# Substitutions in a nanobody designed against a Parcubacteria endonuclease

The target is an endonuclease from the Parcubacteria group.

Target sequence: MDSIYLLISETGDKTYIGFTNDIRERIKKHKDQHVKSTKYFGKFRCFIIENIDNIREARIREKYWKSCVGRKKLKYLFNHGPIV

Starting nanobody, numbered sequentially: EVQLVESGGGLVQPGGSLRLSCAASGFTLDYYGLAWFRQAPGKEREGVSGIDTLLEDTYYADSVKGRFTISSDNAKNTVYLQMNSLRPEDTAVYYCARGWLTVNGPPLESDLNYWGKGTLVTVSS

The predicted pose of the binder on its target:
């Protein structure tokens, strides 16, 4: 199972979209500041955007959520919808 | 529908112990921040303890450190608060709440969007 996840800093001004097959191990790396892009996030929220069993579909969804269109949809959903 | 149901409250003498349970339904615990809050009559609601259910990191208010232990049992979809060495000032309604998974700190109260109805704990002779 592959997971696409969103990290949001406490103040909400920094975000990161990640892709992993081991969410616990990957979030642990973020916590330990071993991921350059999020090293200085401090306290952050984590949301699982999708869990996908099909690797081909998972890669398509990763590309979508990392696109400009996908990031805009995430902002809308975070403010108005089902990511809670 | 997301629901949180607290149980295990009651009357206990000072120095006693209680174990509170928060049974969750409508979601699985694995990817959320869970917290216990309490509110005594005439006081503002305050944070007691929080847990990151993914990494199992735990957080405590200074007033309860060493006496209270938060834990989760993902198989039972339940979060617990073990309260030892209870004092009269621990008297309050205790609430379970769920929000975003929070890393490097306790769940933010403003992010807690599902709340139980609470369970009363009274510590008195």
């Amino acid at each position: 199972m592959d997971s696409i996840y969103l990290l949001i800093s406490e103040t909400g001004d920094k975000t990161y979209i990640g892709f992993t097959n081991d969410i616990r191990e990957r979030i642990k790396k973020h916590k330990d500041q071993h991921v350059k892009s999020t090293k200085y996030f401090g306290k952050f929220r984590c949301f699982i955007i999708e869990n996908i069993d099909n690797i081909r579909e998972a890669r398509i969804r990763e590309k979508y959520w990392k696109s400009c269109v996908g990031r805009k949809k995430l902002k809308y959903l975070f403010n108005h919808g089902p990511i809670v | 529908e997301v629901q949180l149901v607290e149980s295990g409250g009651g009357l206990v003498q000072p120095g006693g112990s209680l174990r509170l349970s928060c049974a969750a339904s409508g979601f699985t615990l694995d990817y959320y921040g869970l917290a216990w809050f309490r509110q005594a009559p005439g006081k503002e609601r305050e944070g007691v303890s929080g847990i990151d259910t993914l990494l199992e990191d735990t957080y405590y208010a200074d007033s309860v450190k060493g006496r209270f232990t938060i834990s989760s049992d993902n198989a039972k979809n339940t979060v617990y608060l073990q309260m030892n060495s209870l004092r009269p000032e621990d008297t309050a309604v205790y609430y379970c709440a769920r929000g975003w998974l929070t890393v490097n700190g306790p769940p933010l109260e403003s992010d807690l969007n599902y709340w139980g109805k609470g369970t009363l704990v009274t510590v008195s002779s």

All structures and binding outcomes here are computed predictions, with no experimental measurements behind them.

## Glutamine in place of Asp57 and Asn104

With glutamine in place of both Asp57 in CDR2 and Asn104 in CDR3, the nanobody is predicted to bind far more loosely. Asp57 forms a salt bridge with target Lys31, and Asn104 hydrogen-bonds to the backbone of target Gly42. The variant has no reliable bound model. Lost charge or a longer amide could be responsible, and the starting design remains the current lead.

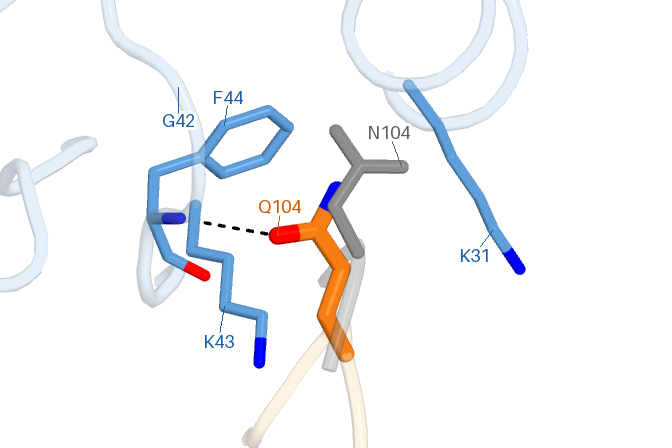
Glutamine (orange) in place of Asn104 (gray), with target Lys31, Gly42, Lys43 and Phe44 (blue). These views use one predicted model apiece and draw its polar contacts as dashes; a bond that most other predictions lack is treated as absent in the text.

## Methionine in place of Trp100

The predicted interaction benefits from methionine in place of Trp100 in CDR3. Tryptophan lies against target Arg45, Phe47, Phe78 and Ile83, whereas methionine meets Arg45, Phe78 and Val84. Binder Asp111 also stops packing against Arg45 but keeps its salt bridge. A flexible hydrophobic chain may fit this patch better than a rigid ring. This variant becomes the current lead.

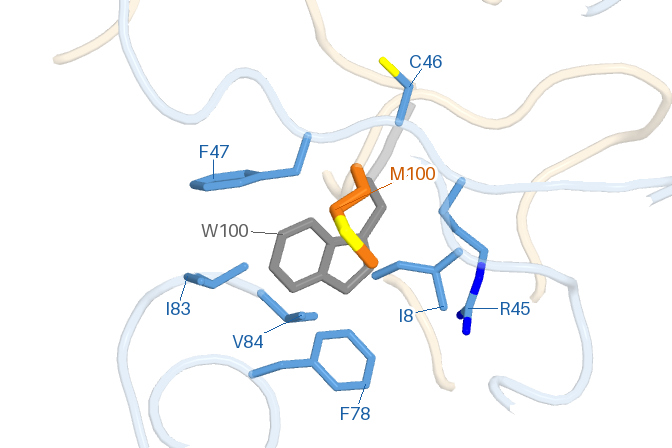
Methionine in place of Trp100, with target Arg45, Phe47, Phe78, Ile83 and Val84.

## Serine in place of Leu108

Serine in place of Leu108 in CDR3 raises predicted binding over the current lead. Leucine only grazes target Glu10 and Lys43, and serine only grazes Lys43, so the contacts explain little. A small polar residue may suit these charged neighbors better than a poorly buried hydrophobic one. Ser108 is carried forward with Met100.

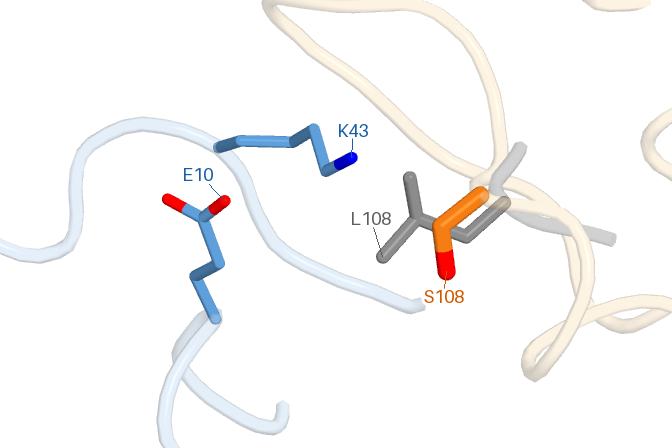
Serine in place of Leu108, with target Glu10 and Lys43.

## Glutamate in place of Leu101

With glutamate in place of Leu101 in CDR3, the nanobody is expected to bind much more weakly. Leucine rests against target Cys46, and their backbones share a hydrogen bond. The variant cannot be placed with confidence, perhaps because this backbone pairing would partly bury a charge. Leu101 stays.

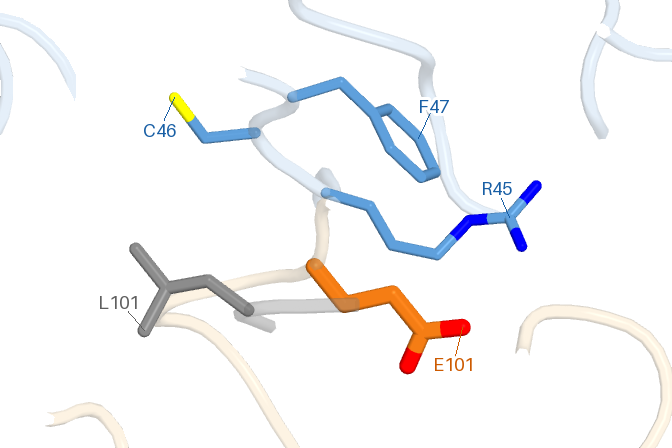
Glutamate in place of Leu101, with target Arg45, Cys46 and Phe47.

## Aspartate in place of Met100

The modelled interaction suffers greatly with aspartate in place of Met100. In the current lead, methionine contacts target Arg45, Cys46, Phe47, Phe78 and Val84, while the variant yields no dependable complex. Despite the nearby arginine, this largely nonpolar patch probably disfavors a short, charged side chain. Met100 is kept.

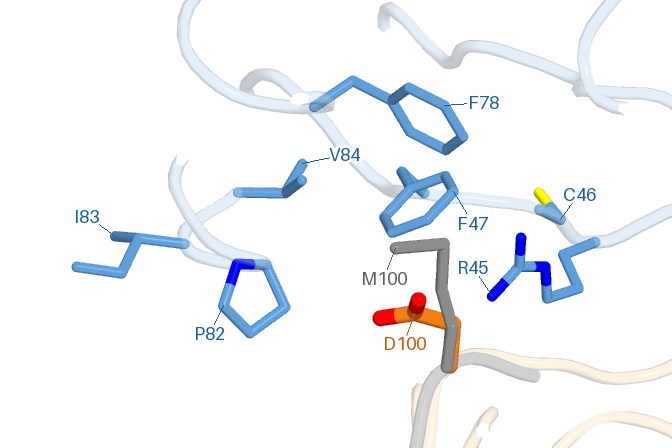
Aspartate in place of Met100, with target Arg45, Cys46, Phe47, Phe78 and Val84.

## Phenylalanine in place of Asp57, glutamate in place of Asp111

Phenylalanine in place of Asp57, together with glutamate in place of Asp111 in CDR3, sharply lowers predicted binding. The aspartates form salt bridges with target Lys31 and Arg45, respectively, and the variant's binding mode is uncertain. One substitution removes a charge and the other extends its reach, but their effects cannot be separated. Neither is kept.

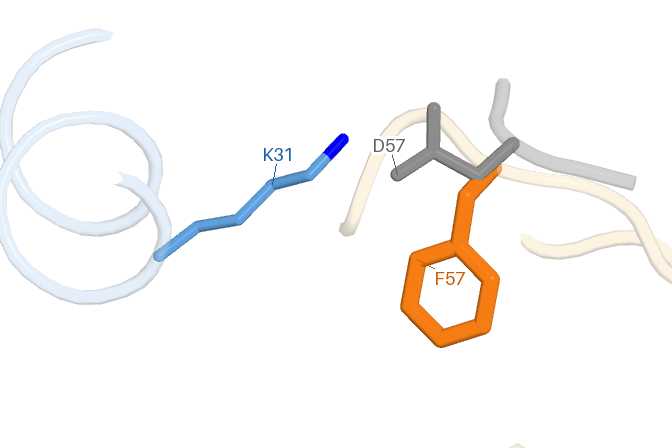
Phenylalanine in place of Asp57, overlaid on the earlier design's pose, with target Lys31.

## Tyrosine in place of Met100

With tyrosine in place of Met100, the nanobody is predicted to bind more loosely. Tyrosine retains target Arg45, Phe47 and Phe78 but loses Cys46 and Val84. As with the original tryptophan, a rigid ring seems to follow this surface less well than methionine, which stays.

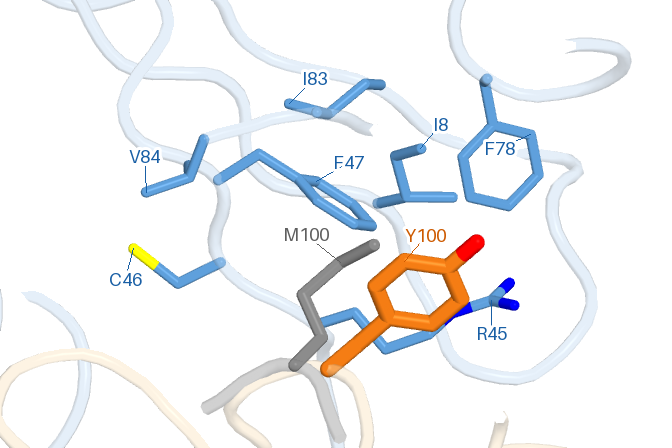
Tyrosine in place of Met100, with target Arg45, Cys46, Phe47, Phe78 and Val84.

## Glutamate in place of Pro106

The computed interaction suffers severely with glutamate in place of Pro106 in CDR3. The proline backbone hydrogen-bonds to target Lys43. Glutamate could in principle pair with that lysine, yet no convincing complex emerges. Proline, which may hold the loop in shape, is retained.

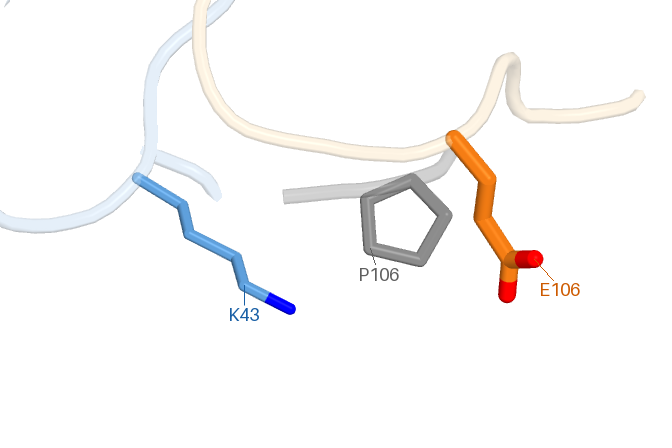
Glutamate in place of Pro106, with target Lys43.

## Asparagine in place of Pro106

Asparagine in place of Pro106 lowers predicted binding relative to the current lead. The backbone hydrogen bond to target Lys43 survives, and binder Ser108 gains a hydrogen bond to the same lysine, so the contacts do not explain the decline. Lost loop rigidity would fit both substitutions at this position. Pro106 stays.

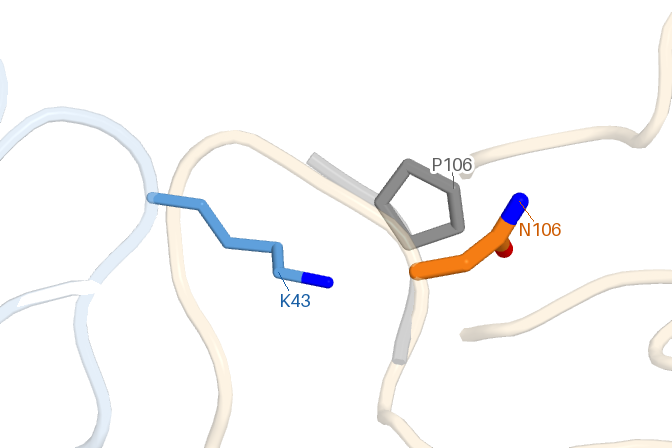
Asparagine in place of Pro106, with target Lys43.

## Alanine in place of Asp111

With alanine in place of Asp111, the nanobody is expected to bind far more loosely. Alanine cannot form the salt bridge with target Arg45 and is probably too small to compensate through packing. The variant has no reliable placement and is dropped.

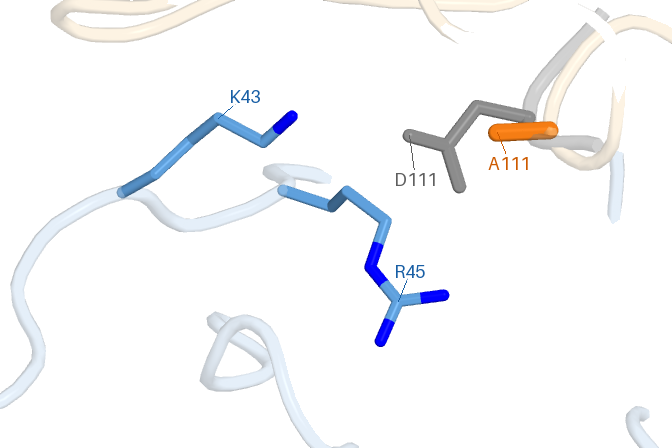
Alanine in place of Asp111, overlaid on the earlier design's pose, with target Lys43 and Arg45.

## Arginine in place of Met100, aspartate in place of Asn113

The predicted interaction suffers greatly with arginine in place of Met100 and aspartate in place of Asn113, both in CDR3. Of methionine's packing partners, arginine keeps only target Phe47, and it brings a positive charge close to target Arg45. Asn113 touches target Val84, whereas aspartate makes no consistent contact. Repulsion and lost packing may both contribute, and neither substitution is kept.

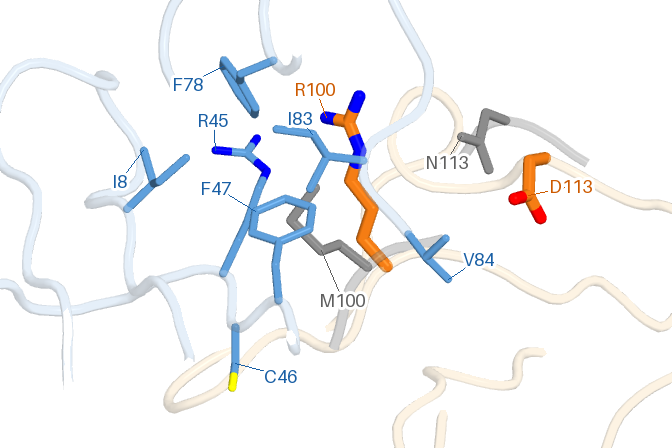
Arginine in place of Met100 and aspartate in place of Asn113, with target Arg45, Phe47, Phe78 and Val84.

## Valine in place of Asp111

Valine in place of Asp111 puts predicted binding far below that of the current lead, and no trustworthy complex emerges. Like alanine, valine gives up the salt bridge with target Arg45 and probably lacks the reach to replace it with other contacts. The current lead is unchanged.

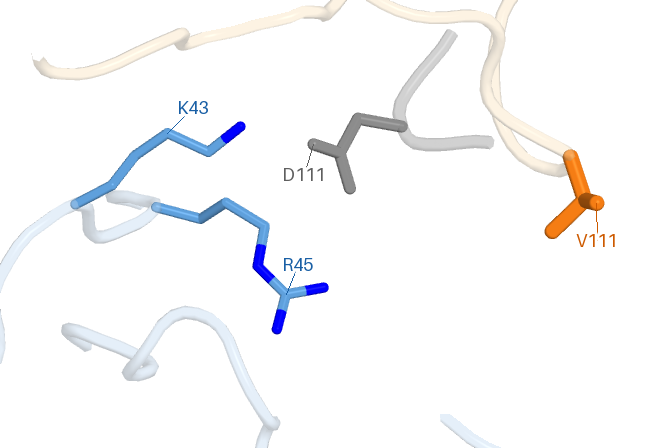
Valine in place of Asp111, overlaid on the earlier design's pose, with target Lys43 and Arg45.

## Phenylalanine in place of Tyr31, tryptophan in place of Asp111

With phenylalanine in place of Tyr31 in CDR1 and tryptophan in place of Asp111, the nanobody is predicted to bind more tightly. Tyrosine contacts only target Ile23 in the current lead, while phenylalanine also reaches Cys46, Phe47 and Ile48. Tryptophan trades the salt bridge for packing against target Glu10, Lys43 and Arg45, and binder Ser108 gains a hydrogen bond to Lys43.

Removing the hydroxyl may let the ring settle into nonpolar surroundings, and the broad indole may cover long charged side chains as alanine and valine cannot. Neither substitution is tested alone, so the gain belongs to the pair. Both join the current lead.

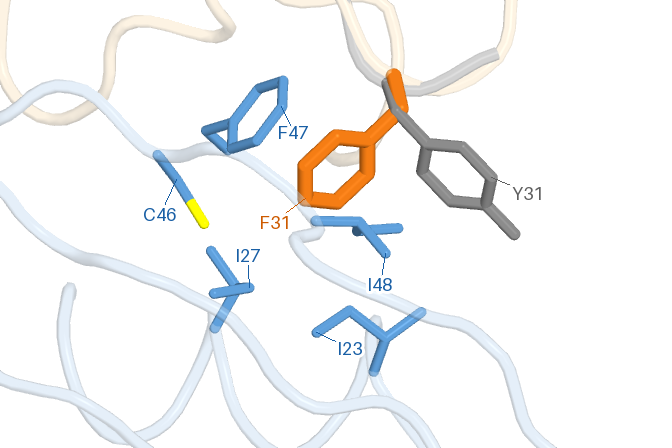
Phenylalanine in place of Tyr31, with target Ile23, Cys46, Phe47 and Ile48.

## Isoleucine in place of Leu54, phenylalanine in place of Tyr114

The modelled interaction suffers severely with isoleucine in place of Leu54 in CDR2 and phenylalanine in place of Tyr114 in CDR3. Leu54 sits against Arg24 and Ile27 on a target helix and has a backbone hydrogen bond to Arg24, while Tyr114 only brushes target Pro82. The variant cannot be positioned reliably. Altered branching beside the helix is a plausible cause but is not isolated, and both substitutions are dropped.

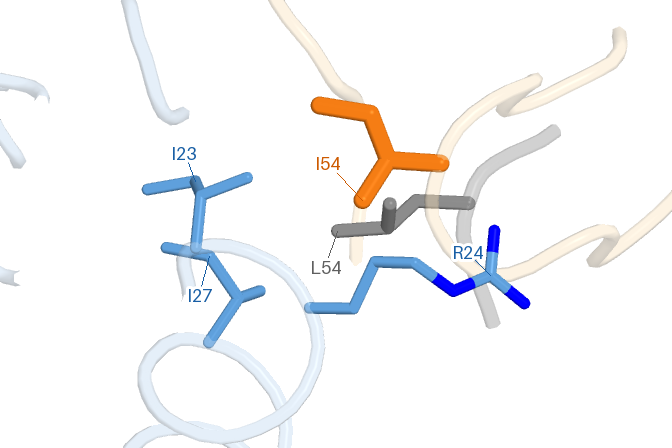
Isoleucine in place of Leu54, with target Ile23, Arg24 and Ile27.

## Tryptophan in place of Leu54 and Leu101

Tryptophan in place of both Leu54 and Leu101 sharply reduces predicted binding. Leu54 meets target Arg24 and Ile27, and Leu101 pairs with the target strand at Cys46. The variant has no well-defined bound arrangement, possibly because the larger rings crowd either site. Both leucines stay.

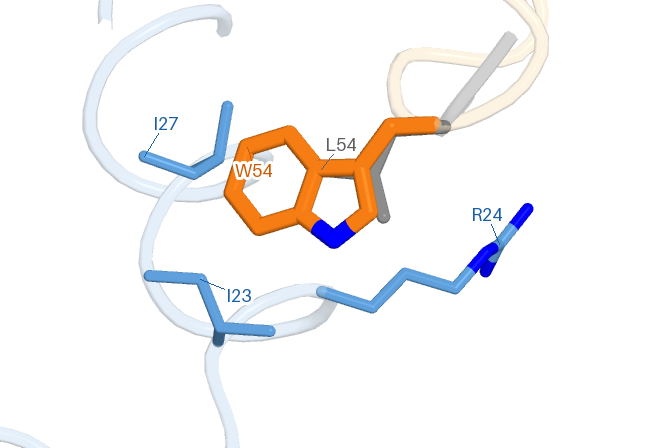
Tryptophan in place of Leu54, overlaid on the earlier design's pose, with target Ile23, Arg24 and Ile27.

## Tryptophan in place of Phe31

With tryptophan in place of Phe31, the nanobody is predicted to bind much more loosely. Tryptophan keeps target Ile23 and Ile48 but loses Cys46 and Phe47, which tyrosine also misses. The site appears to favor a compact ring without polar groups, and Phe31 is retained.

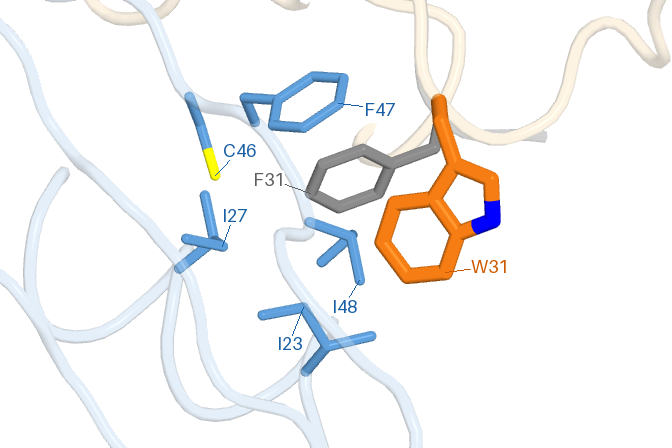
Tryptophan in place of Phe31, with target Ile23, Cys46, Phe47 and Ile48.

## The final design and the target's preferences

The best design overall carries Phe31, Met100, Ser108 and Trp111. It is predicted to bind far better than the starting nanobody, with moderate confidence in the modelled interface.

Final sequence: EVQLVESGGGLVQPGGSLRLSCAASGFTLDFYGLAWFRQAPGKEREGVSGIDTLLEDTYYADSVKGRFTISSDNAKNTVYLQMNSLRPEDTAVYYCARGMLTVNGPPSESWLNYWGKGTLVTVSS

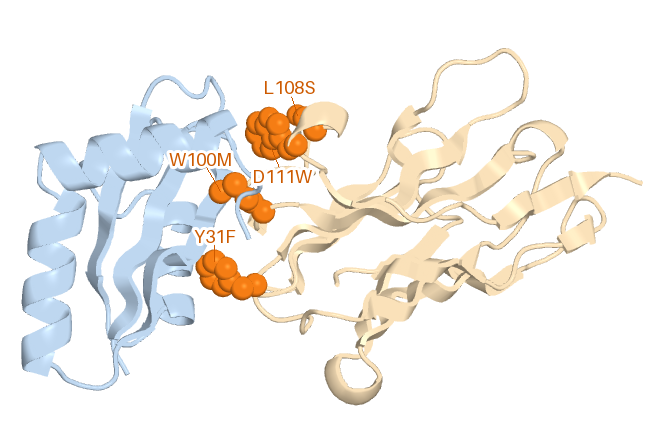
The final complex, with the target pale blue, the binder pale orange and the side chains that differ from the start as orange spheres.

The predictions favor a binder whose CDR3 backbone pairs with the target strand, Leu101 with Cys46 and Val103 with Phe44. Beside this pairing, they favor phenylalanine at binder position 31 and flexible, hydrophobic methionine at 100. Binder Leu54 and Leu55 cover the target helix, and Asp57 pairs with its Lys31. Around target Lys43, the preference is for proline at 106 and a small polar residue at 108. Position 111 appears to need a side chain that engages target Arg45, either aspartate through charge or, alongside Phe31, tryptophan through packing.

The predictions disfavor charge or aromatic rings at 100, glutamate at 101, replacement of Pro106, small aliphatic residues at 111 and tryptophan at 31. Substitutions at 54, 57 and 104 also fare poorly, although each is tested only alongside another change.